The starting design was a helical minibinder of 68 residues that could not be placed with confidence anywhere on its target, an Lrp/AsnC family transcriptional regulator from the TACK group.

The target sequence was: MLVILNIYTHPGELDDVVERLMELDEVVDLYEVTGDYDIVAMIEVDSIEEFRSKILRKLMGLKGVRGTNSFVVLHAHKRGGRILEE

The starting binder sequence was: RQTFKSREEFGRALIGELIAFGAEEADVPPEVLQAIAEAAENATAAELLRLFNEAFELVKERRQEKNQ

Predicted complex (target, then binder):
């Protein structure tokens, strides 16, 4: 199960938030971006319950996060330059 | 590997996990949790996403208050 997480940070907190997210094994891609958000993270978990126990708890404890927006990936057609059959 | 048949099914499952977190980790009042659950029952996928993001911030704020 893949979740796309968009994150706003408070001014001056970007590097700390990135460091915290880099520590999470469930974060499989992590980008600093331009636009309406500061960070995009790709999160991979086996189930919705795992998302709650491993991700929600950690997100709720992140200092420097001003806001988040989540998208679930219903179907991945292409990843890492590779076309996926499913 | 968990899958969902629709965006609405996933959205409601995600709201359910946030409610469980709110009860277990943030001591969110049951009436607030029930209001979130009721809002999710007939919501479209777009409304569920909006509801999740609003509820997430509420639960986060209550958890921080509990831990202070």
């Amino acid at each position: 199960m893949l979740v796309i997480l968009n994150i706003y940070t408070h001014p001056g907190e970007l590097d700390d938030v990135v460091e915290r997210l880099m520590e999470l094994d469930e974060v499989v891609d992590l980008y600093e971006v331009t636009g309406d958000y500061d960070i995009v993270a790709m999160i991979e978990v086996d189930s919705i319950e795992e998302f709650r126990s491993k991700i929600l708890r950690k997100l709720m404890g992140l200092k420097g996060v001003r806001g988040t927006n989540s998208f679930v990936v219903l179907h991945a057609h292409k990843r890492g330059g590779r076309i996926l059959e499913e | 590997r968990q899958t969902f048949k629709s965006r609405e099914e996933f959205g409601r499952a995600l709201i359910g996990e946030l409610i469980a977190f709110g009860a277990e980790e943030a001591d969110v009042p049951p009436e607030v949790l029930q209001a979130i659950a009721e809002a999710a029952e007939n919501a479209t996928a777009a409304e569920l996403l909006r509801l999740f993001n609003e509820a997430f911030e509420l639960v986060k704020e209550r958890r921080q208050e509990k831990n202070q």

All structures and effects on binding described here were computed by a structure prediction model, and none was measured. Each round applied one or more swaps to the best binder so far, called the reference, and compared the variant with it.

Round 1 made the swaps Asn53Ser/Lys60Ala in the binder's third helix, where the uncertain pose left the original contacts unknown. The variant was predicted to bind worse and was set aside. It had no dependable pose either, so contacts could not explain the decline.

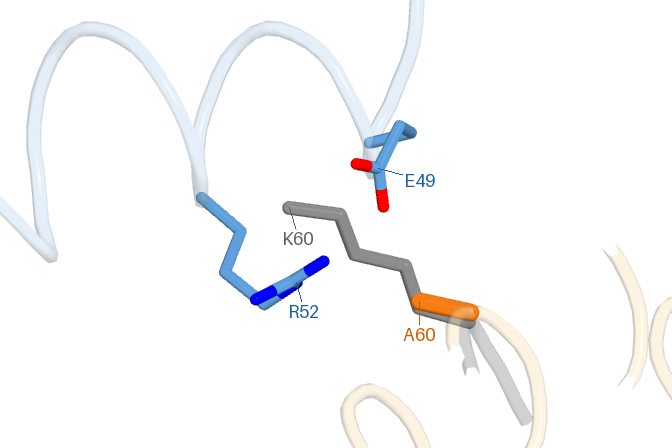
Lys60Ala is shown with the old binder laid onto the new pose, the old side chain in gray, the new one in orange and target Glu49 and Arg52 in blue. The close-ups each come from a single predicted structure, whose polar contacts are dashed; the discussion ignores those that don't recur across predictions.

Round 2 introduced Arg7Val in the first helix, exchanging a long, positive side chain with no known partner for a short, branched hydrocarbon. The modelled interaction got weaker, and the placement stayed uncertain. Valine's modest tendency to form helices may have contributed.

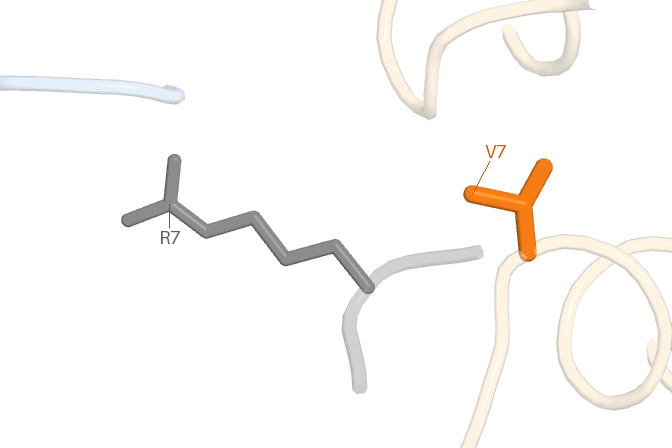
Arg7Val is shown with the old binder laid onto the new pose and no target residue near enough to draw.

In round 3, Ala20Glu added a negative charge farther along the first helix, at another position with undefined contacts. This variant was predicted to bind more weakly than the starting design. With neither reliably docked, no structural reason could be given.

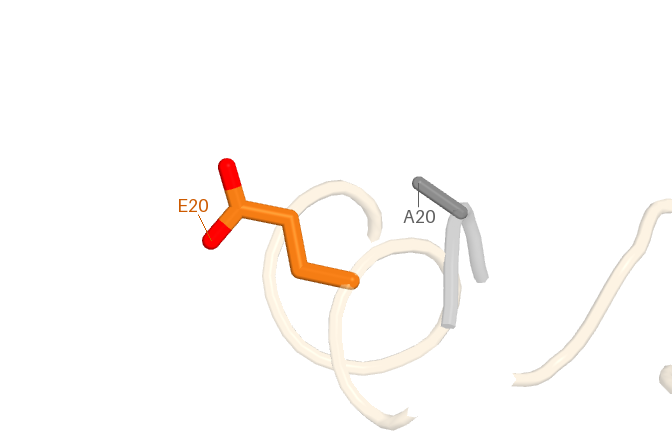
Ala20Glu is shown with the old binder overlaid on the new pose and no target residue within drawing range.

Round 4 removed the neighbouring aromatic ring, whose partners were likewise unknown, through Phe21Ala. Predicted binding was worse, and the starting design remained the reference. The loss of hydrophobic surface was a plausible cause, although the pose was still too uncertain to confirm it.

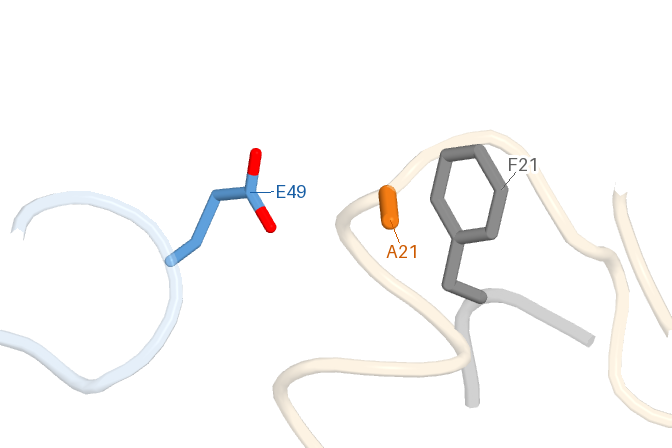
Phe21Ala is shown near target Glu49, with the old binder laid onto the new pose.

Round 5 returned to binder Arg7, still without assigned contacts, and made the swap Arg7Gln. The modelled interaction became far stronger, and the variant became the reference. The binder now had a defined pose in which its Gln7 lay against target Phe71 and Val72 and hydrogen-bonded to the Val72 backbone. Because valine had also removed the charge without helping, the benefit probably depended on glutamine's reach and its amide, which can pair with exposed backbone groups of a strand.

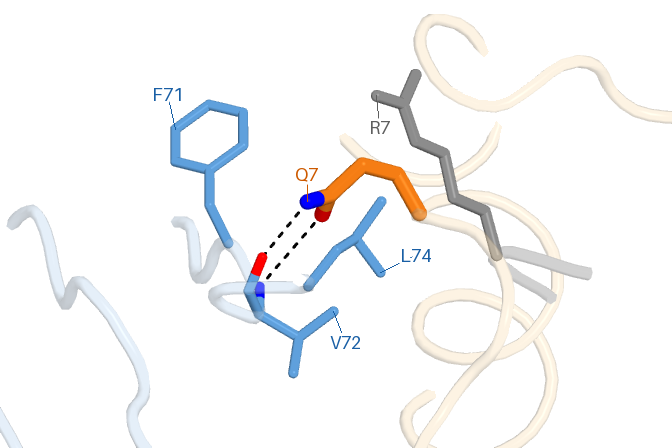
Arg7Gln is shown with target Phe71, Val72 and Leu74.

Round 6 tested Phe52Glu in the third helix, where the phenylalanine had rested on target Leu56. The variant was predicted to bind more tightly, and the swap was carried forward. Glu52 hydrogen-bonded to target Thr68 and Ser70, including the Ser70 backbone, and lay along Asn69 and Ser70. Binder Gln7 also reached that backbone, while binder Leu18 took up contact with target Leu56. This polar network apparently outweighed the contacts lost by binder Phe10, Glu17 and Lys60 with target Phe71, Glu49 and Val65, respectively.

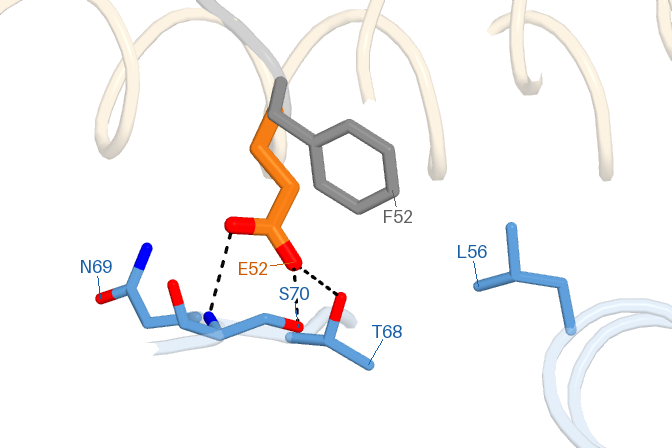
Phe52Glu is shown with target Leu56, Thr68, Asn69 and Ser70.

Round 7 placed Gln2Met in the binder's N-terminal loop. The glutamine had formed a backbone-to-backbone hydrogen bond with target Asp46, nestled against Ser47 and Ile48, and bonded to the Ile48 backbone. The variant was predicted to bind worse. Met2 lay instead against target Leu74 and His75, and binder Phe4 lost contact with target Val72. Without an amide at this position, the loop probably lost a tether.

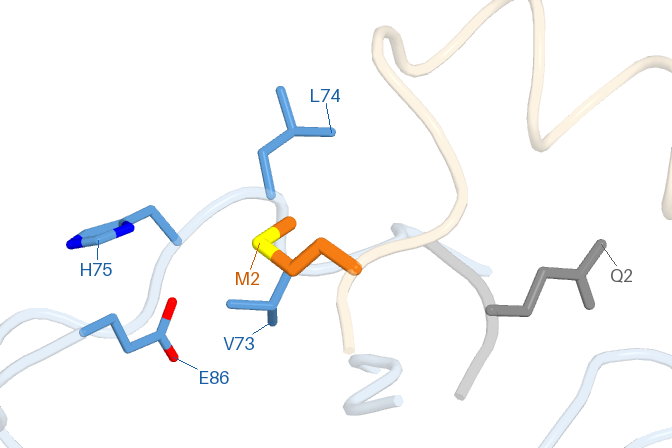
Gln2Met is shown with target Val73, Leu74, His75 and Glu86, the old binder being laid onto the new pose.

Round 8 combined Gln2Tyr/Ala13Leu, replacing the glutamine held at target Asp46 to Ile48 and a first-helix alanine that grazed Ile48. The modelled interaction got much weaker. Tyr2 moved to target Leu74 and His75, Leu13 still only grazed target Ile48, and binder Phe4 lost its contact with Ile48. The resemblance to the methionine variant suggested another displaced loop, but the leucine's share of the loss could not be separated.

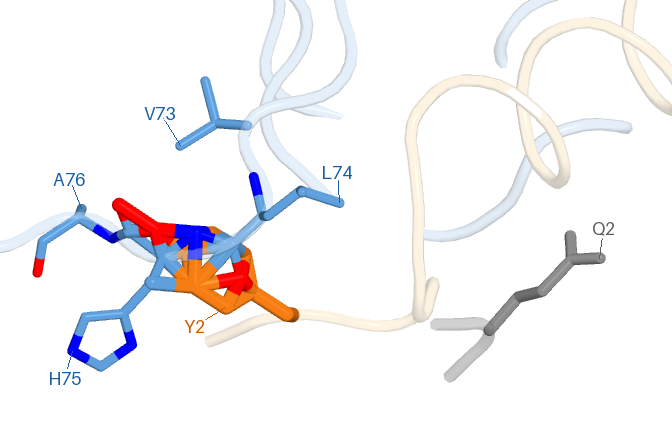
Gln2Tyr is shown with target Val73, Leu74, His75 and Ala76, the old binder being laid onto the new pose.

In round 9, Glu25Ile replaced a first-helix glutamate that formed a salt bridge with target Arg57. Weaker binding was predicted, so the reference was unchanged. The isoleucine only brushed the arginine, and its hydrocarbon side chain presumably offered little in place of the charge pair.

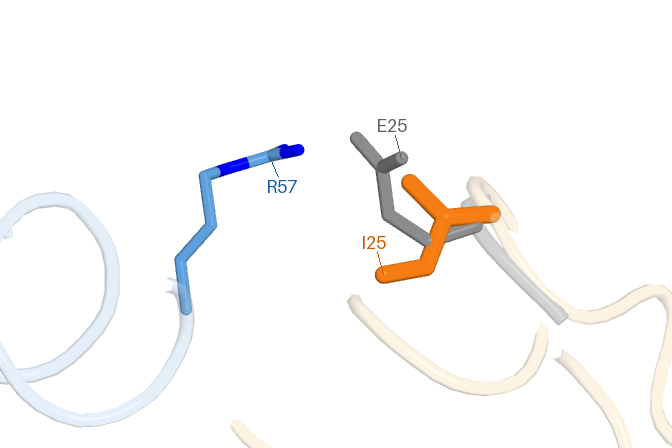
Glu25Ile is shown with target Arg57.

Round 10 made the swaps Glu17Gln/Glu57Thr. In the first helix, Glu17 had touched target Ile48 and formed a salt bridge with Arg52, while sitting close to the negative Glu49. In the third, Glu57 had scarcely reached target Arg66. The pair was predicted to bind better, and both swaps entered the reference. Gln17 fitted against target Ile48, Glu49 and Arg52, and Thr57 hydrogen-bonded to the backbone of target Arg66. Relief of charge repulsion, the new hydrogen bond or both could have accounted for the gain.

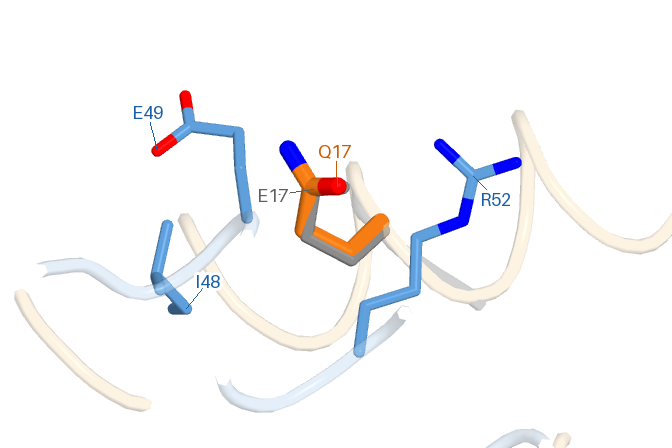
Glu17Gln is shown with target Ile48, Glu49 and Arg52.

Round 11 tested Glu24Asp, which kept the charge of a first-helix residue paired with target Arg52 but shortened it by a methylene group. The variant was predicted to bind far worse and could no longer be docked with confidence. The salt bridge may have required glutamate's length, and aspartate also tends to destabilize helices.

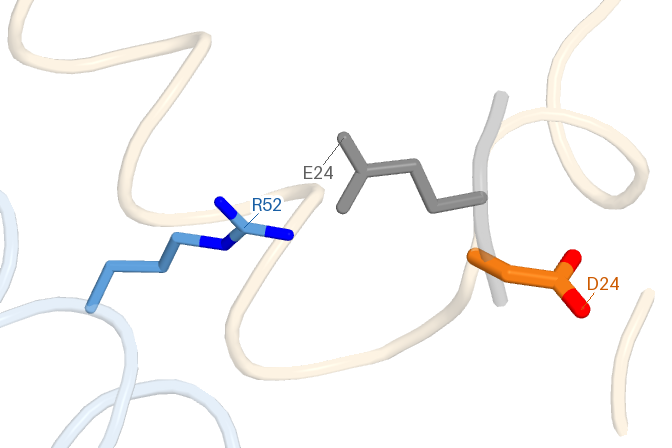
Glu24Asp is shown with target Arg52, the variant being laid onto the earlier design's pose.

Round 12 introduced Gln17Glu/Lys60Met. Gln17 had lain against target Ile48, Glu49 and Arg52, while Lys60 had leaned on target Met60 and hydrogen-bonded to the Leu62 backbone. The modelled interaction weakened. Glu17 regained its salt bridge with target Arg52, and the new methionine kept the contact with target Met60 but lacked the backbone bond. Either that missing bond or the return of negative charge near target Glu49 might have been responsible.

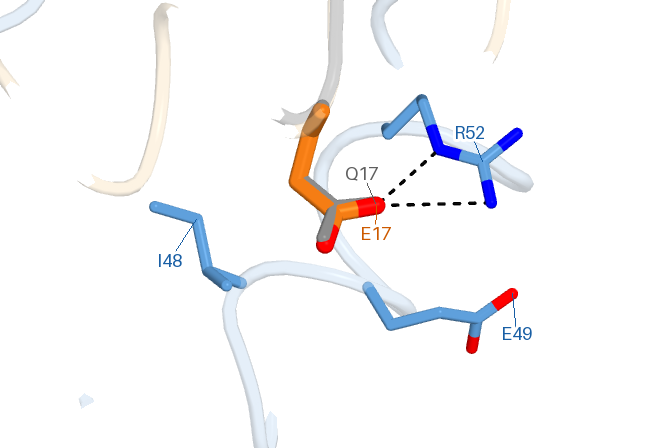
Gln17Glu is shown with target Ile48, Glu49 and Arg52.

In round 13, Phe21Leu replaced a ring that sat against target Arg52, Arg57 and Met60. Predicted binding was about the same, and the reference kept its phenylalanine. Leu21 still touched target Arg57 and Met60, though not Arg52. Binder Glu25 gained packing against target Arg57, and binder Gln7 traded its backbone bond with target Ser70 for contact with Val72. Together with the earlier alanine result, this suggested that hydrophobic bulk mattered more here than aromaticity.

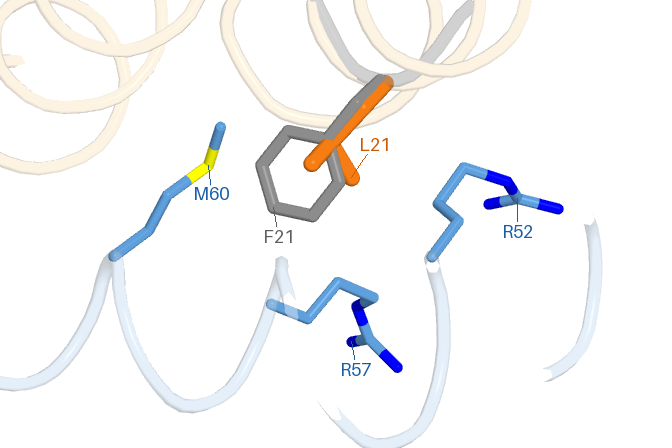
Phe21Leu is shown with target Arg52, Arg57 and Met60.

Round 14 made the swap Ala43Gly in a binder loop that had no consistent contact with the target. The modelled interaction was essentially unchanged, and the swap was not retained. Glycine also stayed clear of the interface, which probably explained the tolerance, although binder Phe21 no longer touched target Arg52.

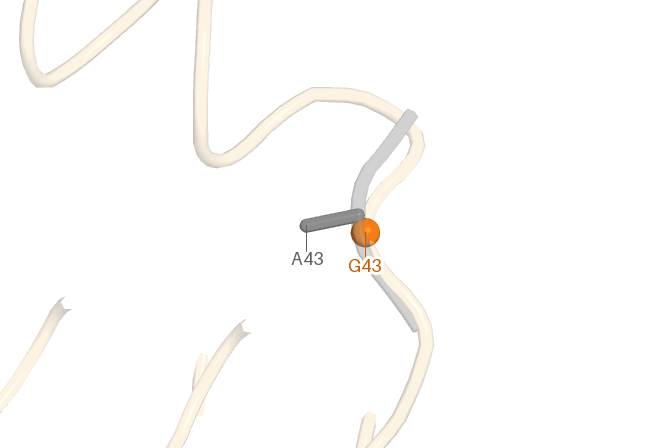
Ala43Gly is shown with no target residue close enough to draw.

Round 15 applied Lys60Tyr to the lysine that rested on target Met60 and bonded to the backbone of target Leu62. The variant was predicted to bind much more weakly, and its pose became unreliable. No new contacts could be read, but a rigid ring may have been unable to mimic a flexible chain that combined hydrophobic contact with a terminal hydrogen bond donor.

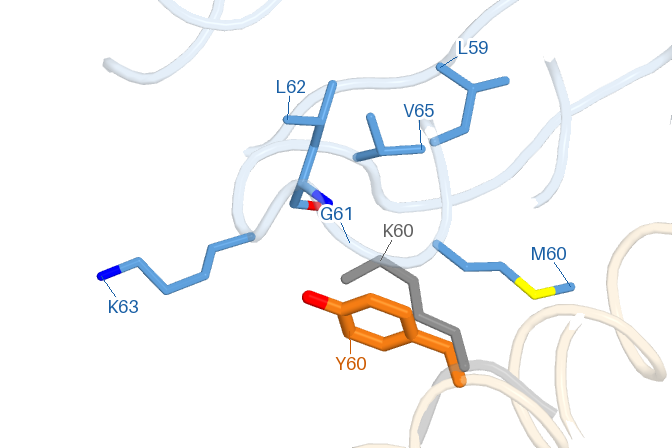
Lys60Tyr is shown with target Leu59 through Lys63 and Val65, the variant being laid onto the earlier design's pose.

Round 16 used Leu18Gly to remove a first-helix side chain that contacted target Leu56. The modelled interaction became far weaker. Gly18 made no lasting contact, and the salt bridge from binder Glu24 to target Arg52 disappeared, as did the hydrogen bond from binder Glu52 to target Thr68. These wider losses suggested that a cavity or a more flexible helix had unsettled the binding face.

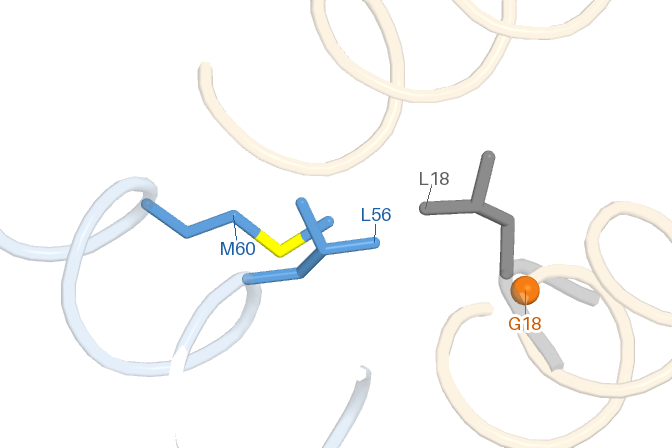
Leu18Gly is shown with target Leu56 and Met60.

In round 17, Glu25Gln turned the salt-bridge partner of target Arg57 into a neutral residue of nearly the same shape. The variant was predicted to bind worse. Gln25 held no steady contact with the target. Since both isoleucine and glutamine had fallen short, the negative charge was probably what this position contributed.

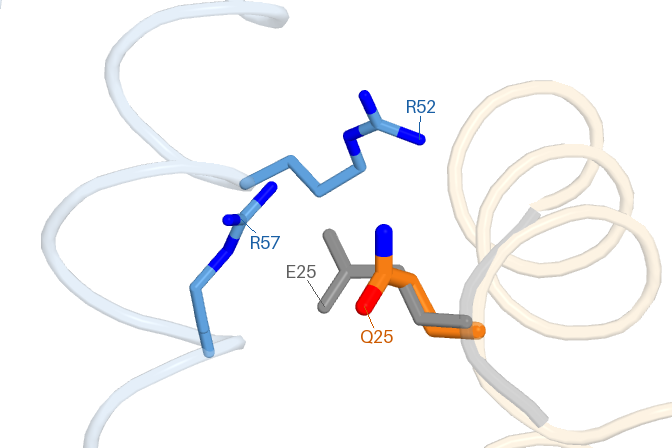
Glu25Gln is shown with target Arg52 and Arg57.

Round 18 combined Leu14Lys/Leu18Met in the first helix, where Leu14 had sat against target Ile48 and Phe51, and Leu18 against target Leu56. The modelled interaction got weaker, and neither swap was kept. Both new residues preserved those contacts, and Lys14 added a hydrogen bond to target Ser70. Binder Phe10 shifted from target Met1 to Phe71, and binder Phe21 and Asn53 gained contacts. However, binder Gln7 lost its bond to the target Ser70 backbone, and binder Glu52 lost its bond to target Thr68. A charge among hydrophobic residues may have been costly and disturbed this network, though the lysine was not tested alone.

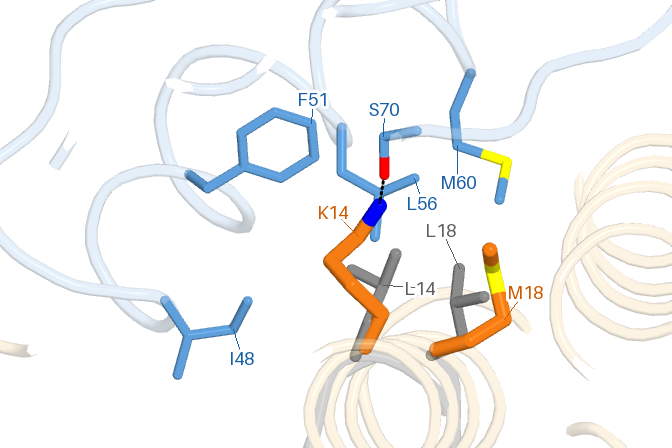
Leu14Lys/Leu18Met is shown with target Ile48, Phe51, Leu56, Met60 and Ser70.

The best design overall was the reference established in round 10, which carried Arg7Gln/Glu17Gln/Phe52Glu/Glu57Thr. It had a confidently modelled interface and was predicted to bind far better than the starting design.

Its sequence was: RQTFKSQEEFGRALIGQLIAFGAEEADVPPEVLQAIAEAAENATAAELLRLENEAFTLVKERRQEKNQ

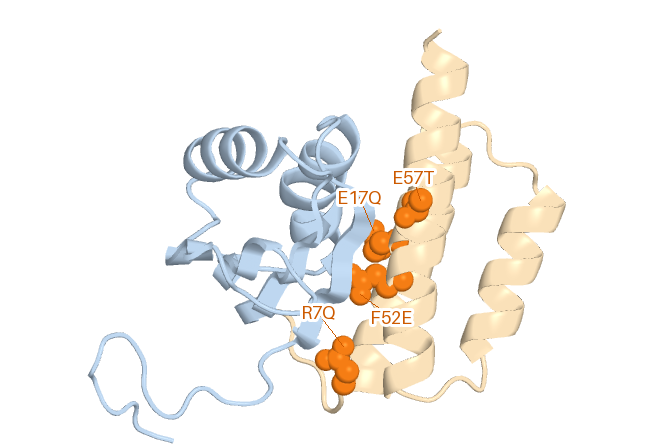
The whole final complex is shown with the target in pale blue, the binder in pale orange and the side chains that differ from the start as orange spheres.

Taken together, the predictions favored a binder that offered hydrogen bonds to the target strand running from Arg66 to Val72. The clearest evidence was for glutamine at binder position 7, facing the strand's backbone, and glutamate at 52, facing target Thr68 and Ser70. Binder Leu49, Asn53 and Thr57 also bonded along this strand, although their individual contributions were not isolated. Glutamine at binder position 2 and lysine at 60 were favored as well, probably as tethers to the backbone at target Ile48 and Leu62.

Against the target's helical surface, the predictions favored substantial hydrophobic side chains: leucine at binder position 18 for target Leu56, phenylalanine or leucine at 21 for target Arg57 and Met60, and, less certainly, leucine at 14 for target Ile48 and Phe51. Binder Phe4, Phe10, Phe56 and Val59 added to the hydrophobic face but were never varied. Glutamates at binder positions 24 and 25 suited target Arg52 and Arg57, whereas a neutral glutamine at 17, beside target Glu49, was supported only by paired swaps.

The predictions argued against shortening the acid at binder position 24, neutralizing position 25, stripping the side chain from 18 or 21, and putting methionine or tyrosine at 2 or tyrosine at 60. Adding hydrophobic character at the polar anchors did not improve predicted binding in any variant tried.